Interviewer: The target is a nuclear transport factor 2 family protein from Myxococcus: MSPFAATLLATWLTAAPTDDLEAIRARVADYTEGVKSGDAARLQRAFHTEAKLLHVEPDGRLDIRPSSDFIQSAVQAPVPESEASVLQVDLHGSAAIVKVAMRTRRWSFIDYLTLLKVEGQWTIVNKAYHRAPRTNEDQRGAGP

The starting binder is a nanobody, numbered sequentially: EVQLVESGGGLVQAGGSLRLSCVASGITISDNVMAWYRQPPGNERDWVATINGDKLFYADSVKGRFTVSRDNAKNTLYLQMNSLEPEDTATYYCWDHDDQIWGQGTLVTVSS

Predicted complex (target, then binder):
């Protein structure tokens, strides 16, 4: 047995759970950076084609939006001033929940992103979120 | 209160024209990304047109027939609809992307 064969087996052992965390964070960045720049390719990488975006309207009704409609809108209306922070990542096996805070000029969002590892690739399969108007302090950013 | 109010819908013969208006109150829409959507009877809501500054976007089904515009002095979004077809029958909604609000809708019926 040549010594070169043993090197190939070691590379398989480096595919640890930290690779999953990095992939999840990269997919979420595809979402958040895709919104900033209106980048269709990034947003299409981030969301599964069957994904829905869901929230409750002020009158209490459930609003359901296909990811395709969301992506079209985001491409037409980039939000370069948006800020996003990953608040929590809860990963188990092939499933994850990621909590993201996103702020635009007028709105503050808390996103609960459900991700699944589909055919070896992490993808957002659902976004449930809360949308609230920004306060005067939020809108001005850092205070005086 | 903040409202978007559409008007100008009605019954029109195929080949005819209509102009829809969406008047905003309680907000200023001059710098906002604004859009028109439509919901045919028994179907999902479909995107029609978007205006973002000087950029205009249209669904393939309406290109060359529909024109989106706005009048900032009147705080009003318009949709000019020409060469109407029965497939254009729908409730038309104004959407303010920046404020994340819908109008109440105006019904357009295109008869053969």

Designer: All structures and binding effects here are predicted rather than measured.

Interviewer: The first candidate has aspartate in place of the binder's Phe57, a CDR2 residue resting against target Gln76. Should it bind worse than the starting design?

Designer: Yes, it is predicted to bind far worse, and no reliable bound structure emerges. A small, charged side chain probably cannot cover Gln76 as the ring does. The start remains our working design.

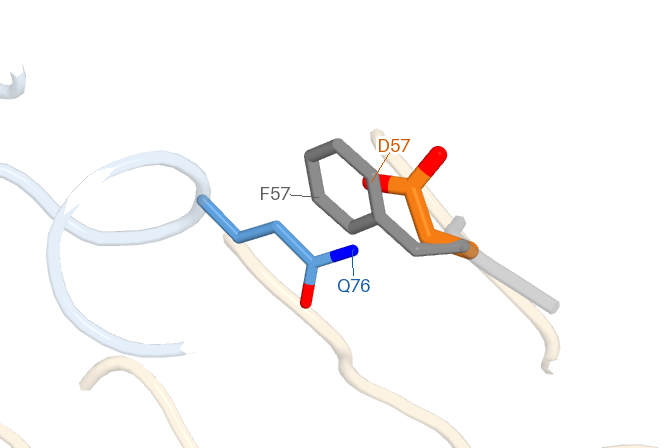
Aspartate in place of Phe57 beside target Gln76, with the old side chain gray, the new one orange and target residues blue. Each close-up shows one of several predicted models, with close polar atoms joined by dashes; the discussion ignores those that don't recur across predictions.

Interviewer: Is leucine in place of Phe57, at that same Gln76 contact, beneficial, detrimental or neutral?

Designer: Strongly detrimental in the prediction, again without a dependable pose. Leucine is hydrophobic but branched, which suggests that hydrophobicity alone is not enough here.

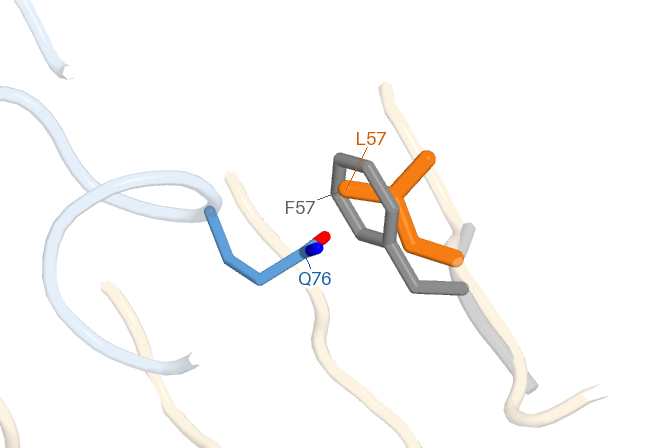
Leucine in place of Phe57, with target Gln76.

Interviewer: In CDR3, the backbone of Asp98 hydrogen-bonds to target Trp107. With asparagine in its place, would the binder hold on more firmly?

Designer: No, the predicted hold is weaker, and the binder's placement becomes uncertain. Asparagine keeps the size but removes the charge, which may matter near the target's arginines.

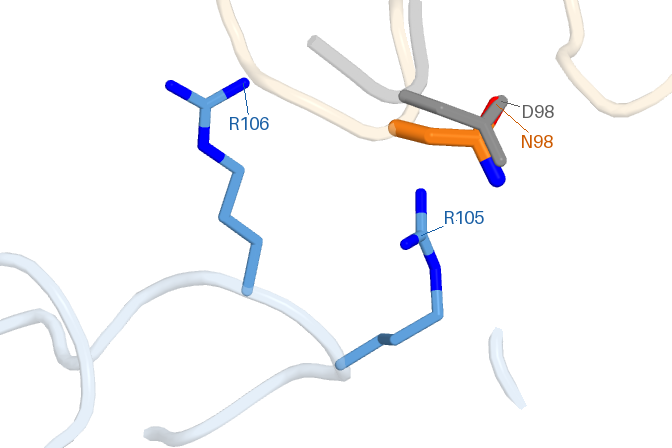
Asparagine in place of Asp98, with target Arg105 and Arg106.

Interviewer: Its neighbor Asp99 forms a salt bridge with target Arg106. If the working design acquires phenylalanine in place of Asp99, which way does binding move?

Designer: Probably nowhere; predicted binding stays about level. The ring lies against Arg106, so packing may compensate for the lost salt bridge. Asp99 stays.

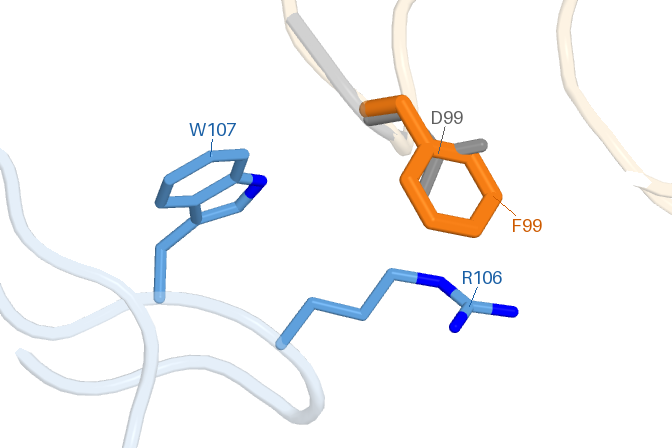
Phenylalanine in place of Asp99, with target Arg106 and Trp107.

Interviewer: What happens with asparagine in place of both Asp99 and Gln100? Alongside that salt bridge, Gln100 touches target Trp107 and Arg131, hydrogen-bonding to the latter.

Designer: Predicted binding deteriorates sharply, leaving no trustworthy pose. The shorter residue at 100 might fall short of its partners, but this candidate cannot separate the two mutations.

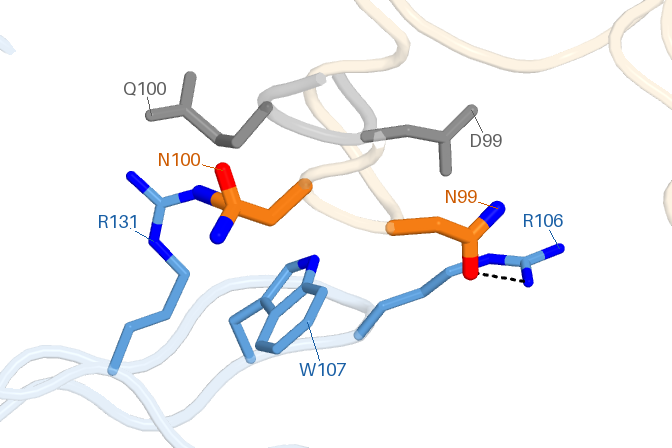
Asparagines in place of Asp99 and Gln100, with target Arg106, Trp107 and Arg131.

Interviewer: Asn32 in CDR1 only grazes target Arg106. Should glutamate in place of Asn32 bind worse than the working design?

Designer: No, it is expected to bind better. Glu32 forms a salt bridge with Arg106, plausibly because it adds both reach and negative charge. Two hydrogen bonds also appear, from framework Tyr37 to target Asp69 and from the binder's Asp99 backbone to target Arg131. This becomes the working design.

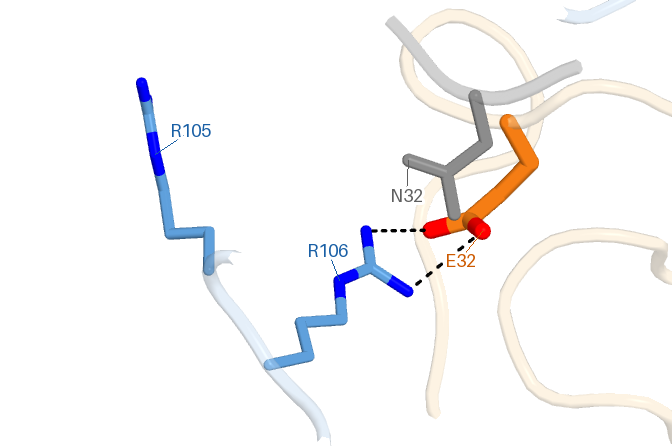
Glutamate in place of Asn32, with target Arg105 and Arg106.

Interviewer: Asp99 now has that backbone bond as well as its Arg106 salt bridge. How would you label glutamine in place of Asp99?

Designer: Detrimental, by prediction, so it is not kept. Gln99 only brushes target Arg106 and Trp107, although the binder's Gln100 gains a backbone hydrogen bond to Arg131. Glutamine seems to give up the salt bridge without a useful side-chain contact in return.

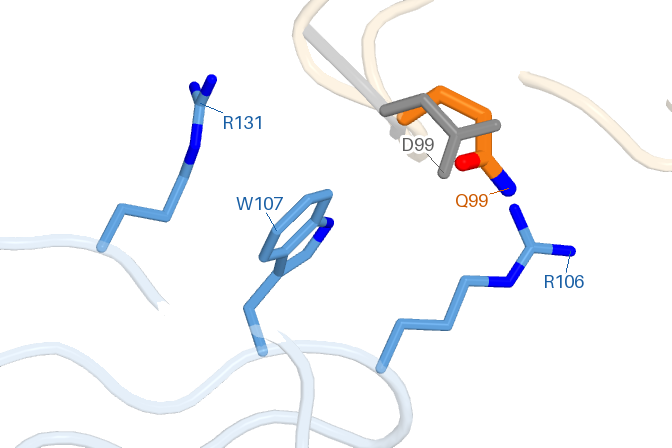
Glutamine in place of Asp99, with target Arg106, Trp107 and Arg131.

Interviewer: Val33 in CDR1 sits against target Ala77. Would alanine in place of Val33 give a firmer hold?

Designer: No, the modelled hold is about the same. Alanine hardly reaches Ala77, and Gln100 loses its packing against target Arg131. Gains in CDR3 may offset this: His97 meets target Ser73, Asp98 forms a salt bridge with Arg105, and Asp99 hydrogen-bonds to Trp107. Val33 stays.

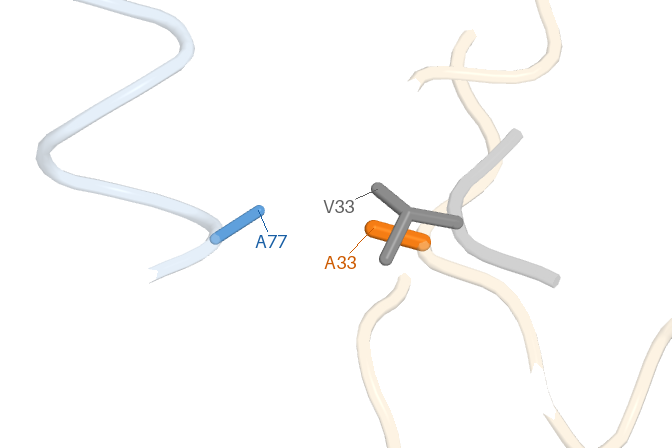
Alanine in place of Val33, with target Ala77.

Interviewer: Suppose we have aspartate in place of Glu32, which pairs with target Arg106, and tryptophan in place of Asp98, whose backbone bonds to Trp107. Which way does binding go?

Designer: Steeply downward, the prediction says. Trp98 keeps the backbone bond, but Asp32 makes no consistent target contact. Lost reach at 32 could be responsible, though the bulky tryptophan may contribute.

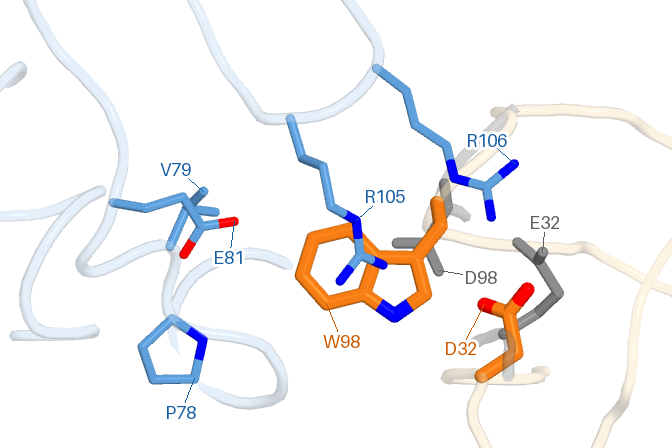
Aspartate in place of Glu32 and tryptophan in place of Asp98, with target Pro78, Val79, Glu81, Arg105 and Arg106.

Interviewer: What happens when the binder carries methionine in place of Phe57, the ring against target Gln76?

Designer: Computed binding is far worse, with no convincing bound arrangement. A flexible hydrophobic chain apparently cannot stand in for the flat, rigid ring.

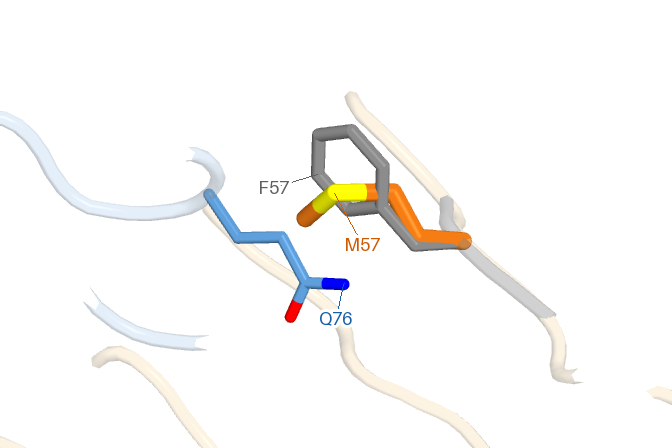
Methionine in place of Phe57, laid onto the earlier design's pose, with target Gln76.

Interviewer: Should methionine in place of Asp98, at the backbone bond to target Trp107, bind worse than the working design?

Designer: Yes, it is predicted to be worse. That bond survives, and Gln100 gains a backbone hydrogen bond to target Arg131, so the contacts do not explain the decline.

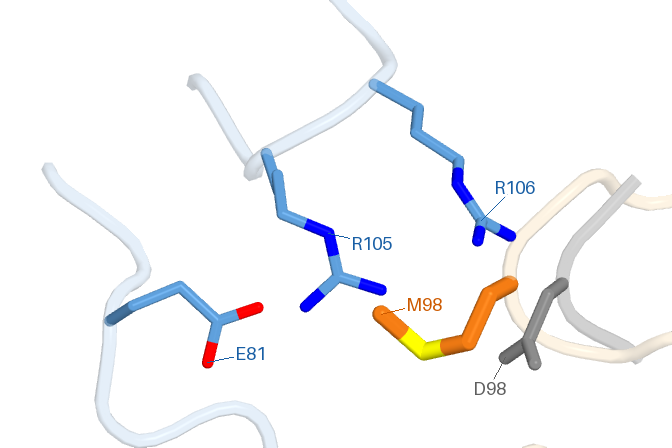
Methionine in place of Asp98, with target Glu81, Arg105 and Arg106.

Interviewer: Take phenylalanine in place of Asp98 together with tyrosine in place of Gln100. The old residues supply the Trp107 backbone bond and packing against target Arg131, respectively. Beneficial, detrimental or neutral?

Designer: Beneficial in the prediction, and both mutations enter the working design. Phe98 keeps the backbone bond and nestles against target Ala77, Val79 and Arg106, while Tyr100 lies against Trp107, Phe109 and Arg131. The binder's His97 gains contact with target Ser73, and Asp99 loses its backbone bond to Arg131. Aromatic rings plausibly suit these nonpolar side chains and flat arginine groups, but neither mutation can be credited alone.

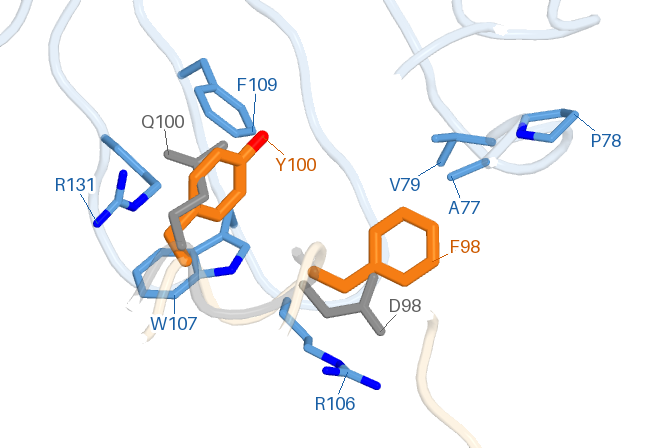
Phenylalanine in place of Asp98 and tyrosine in place of Gln100, with target Ala77, Pro78, Val79, Arg106, Trp107, Phe109 and Arg131.

Interviewer: With histidine in place of Phe57, against target Gln76, would the binder hold on more firmly?

Designer: No, much less firmly, as modelled. Histidine still rests on Gln76, so contact alone does not account for it. Its smaller, more polar ring may be a poorer match.

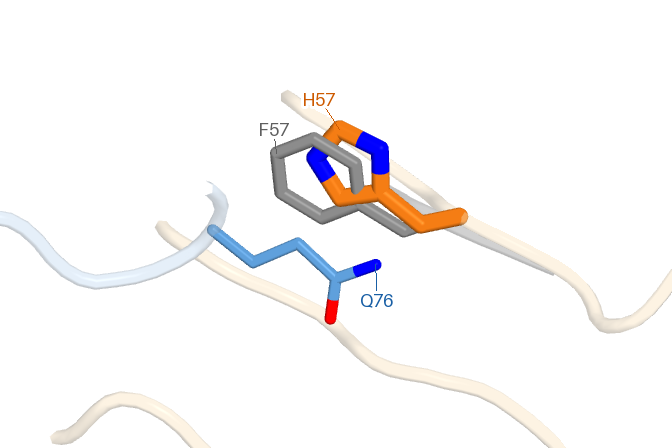
Histidine in place of Phe57, with target Gln76.

Interviewer: If the working design takes asparagine in place of Asp99, still salt-bridged to target Arg106, where does binding move?

Designer: Upward, according to the prediction, and the mutation is carried forward. Asn99 hydrogen-bonds to Arg106. With Glu32 already pairing with that arginine, a short neutral partner may fit better than a second acid. This casts suspicion on position 100 in the earlier double-asparagine candidate, though the surrounding residues differ.

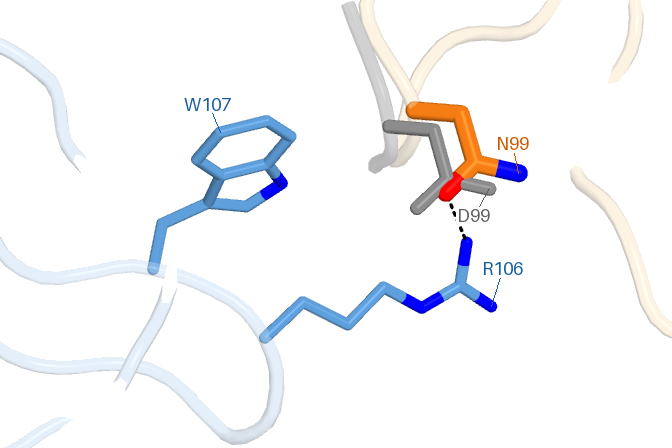
Asparagine in place of Asp99, with target Arg106 and Trp107.

Interviewer: What happens with proline in place of Phe57 and aspartate in place of Tyr100? One ring covers target Gln76, the other Trp107, Phe109 and Arg131.

Designer: Predicted binding falls a long way, and the binder cannot be placed reliably. Removing two aromatic rings probably strips packing from both patches, but their shares of the loss are unknown.

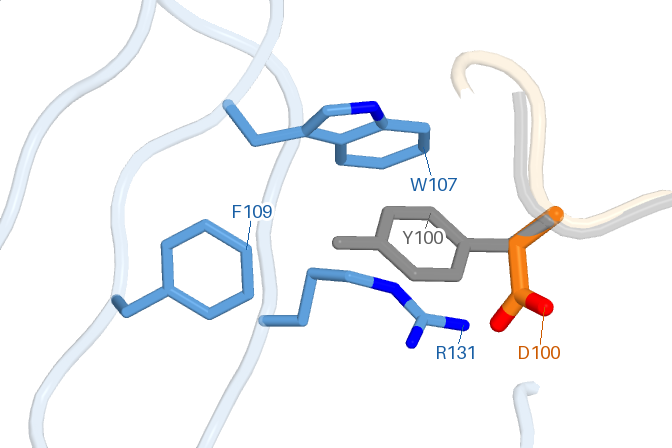
Aspartate in place of Tyr100, laid onto the earlier design's pose, with target Trp107, Phe109 and Arg131.

Interviewer: Should lysine in place of Tyr100, facing target Trp107, Phe109 and Arg131, bind worse than the working design?

Designer: Yes, far worse by prediction, with no clear pose. Lysine lacks the broad ring and would bring positive charge toward Arg131, and either could hurt.

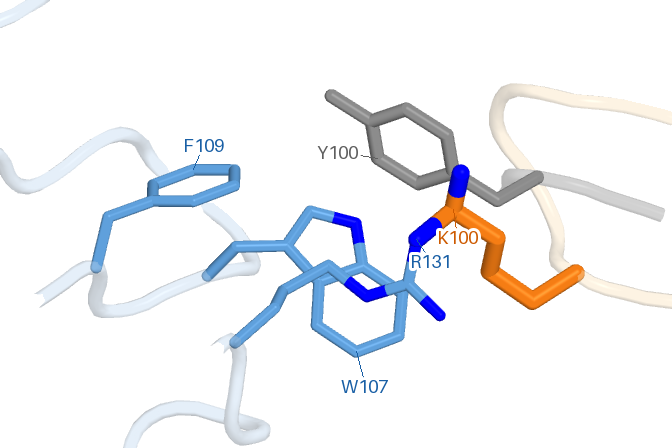
Lysine in place of Tyr100, with target Trp107, Phe109 and Arg131.

Interviewer: Which label fits tyrosine in place of Glu32, the salt-bridge partner of target Arg106?

Designer: Severely detrimental, as computed, and the bound arrangement is uncertain. A bulky neutral ring probably cannot replace the charge pairing.

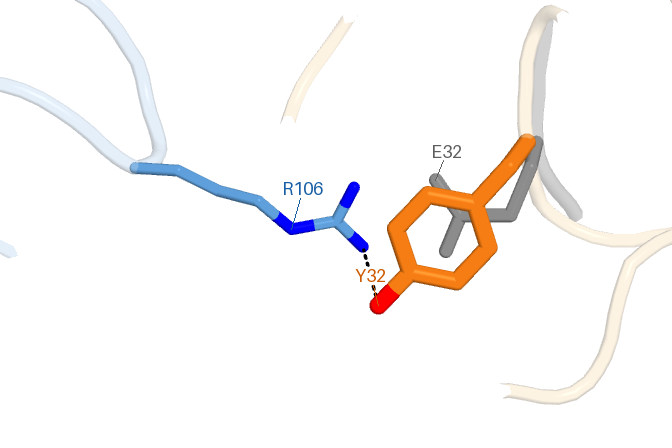
Tyrosine in place of Glu32, with target Arg106.

Interviewer: Would aspartate in place of Glu32, on its own at that Arg106 salt bridge, give a firmer hold?

Designer: No, the predicted hold is far weaker. Asp32 keeps the salt bridge, but Phe98 loses contact with target Ala77. Perhaps the shorter acid reaches Arg106 only by shifting the binder. Glu32 stays.

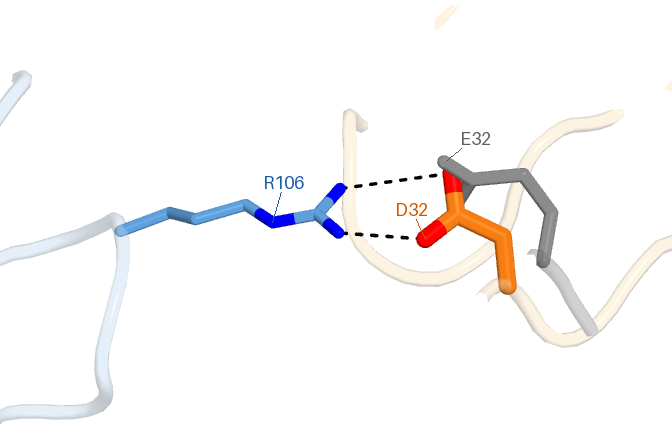
Aspartate in place of Glu32, with target Arg106.

Interviewer: Which design comes out best overall?

Designer: The one with glutamate in place of Asn32, phenylalanine in place of Asp98, asparagine in place of Asp99 and tyrosine in place of Gln100. It is predicted to bind far better than the start, with a confidently modelled interface: EVQLVESGGGLVQAGGSLRLSCVASGITISDEVMAWYRQPPGNERDWVATINGDKLFYADSVKGRFTVSRDNAKNTLYLQMNSLEPEDTATYYCWDHFNYIWGQGTLVTVSS

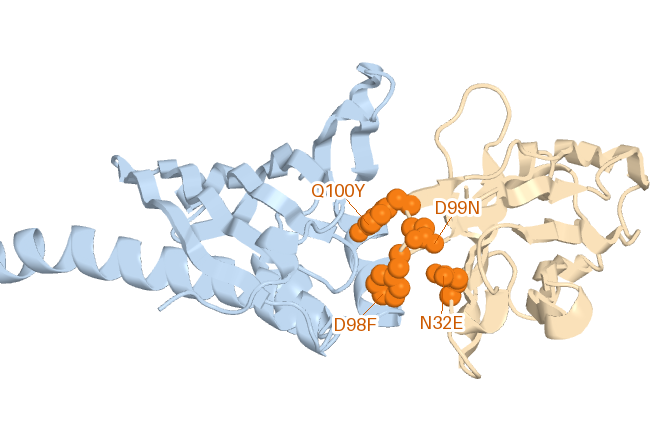
The whole final complex, with the target pale blue, the binder pale orange and side chains that differ from the start as orange spheres.

Interviewer: What does this target want from a binder?

Designer: The predictions favor surrounding target Arg106 with a long acid, glutamate, at binder position 32 and a short neutral hydrogen-bonding residue, asparagine, at 99. They also favor Phe98 and Tyr100 as a pair, the first covering target Ala77, Val79 and Arg106, the second Trp107, Phe109 and Arg131.

At target Gln76 they favor phenylalanine at 57, far ahead of every replacement tried. The binder's Trp47, Thr50 and Asn52 also meet Gln76, while Tyr37 engages Asp69 and His97 touches Ser73 and Ala77, though no mutation tests these five positions. Position 33 appears to accept valine or alanine.

The predictions argue against shortening Glu32 or making it tyrosine, against asparagine or methionine at 98, glutamine at 99 and lysine at 100, and against giving up Phe57, even for another hydrophobic residue.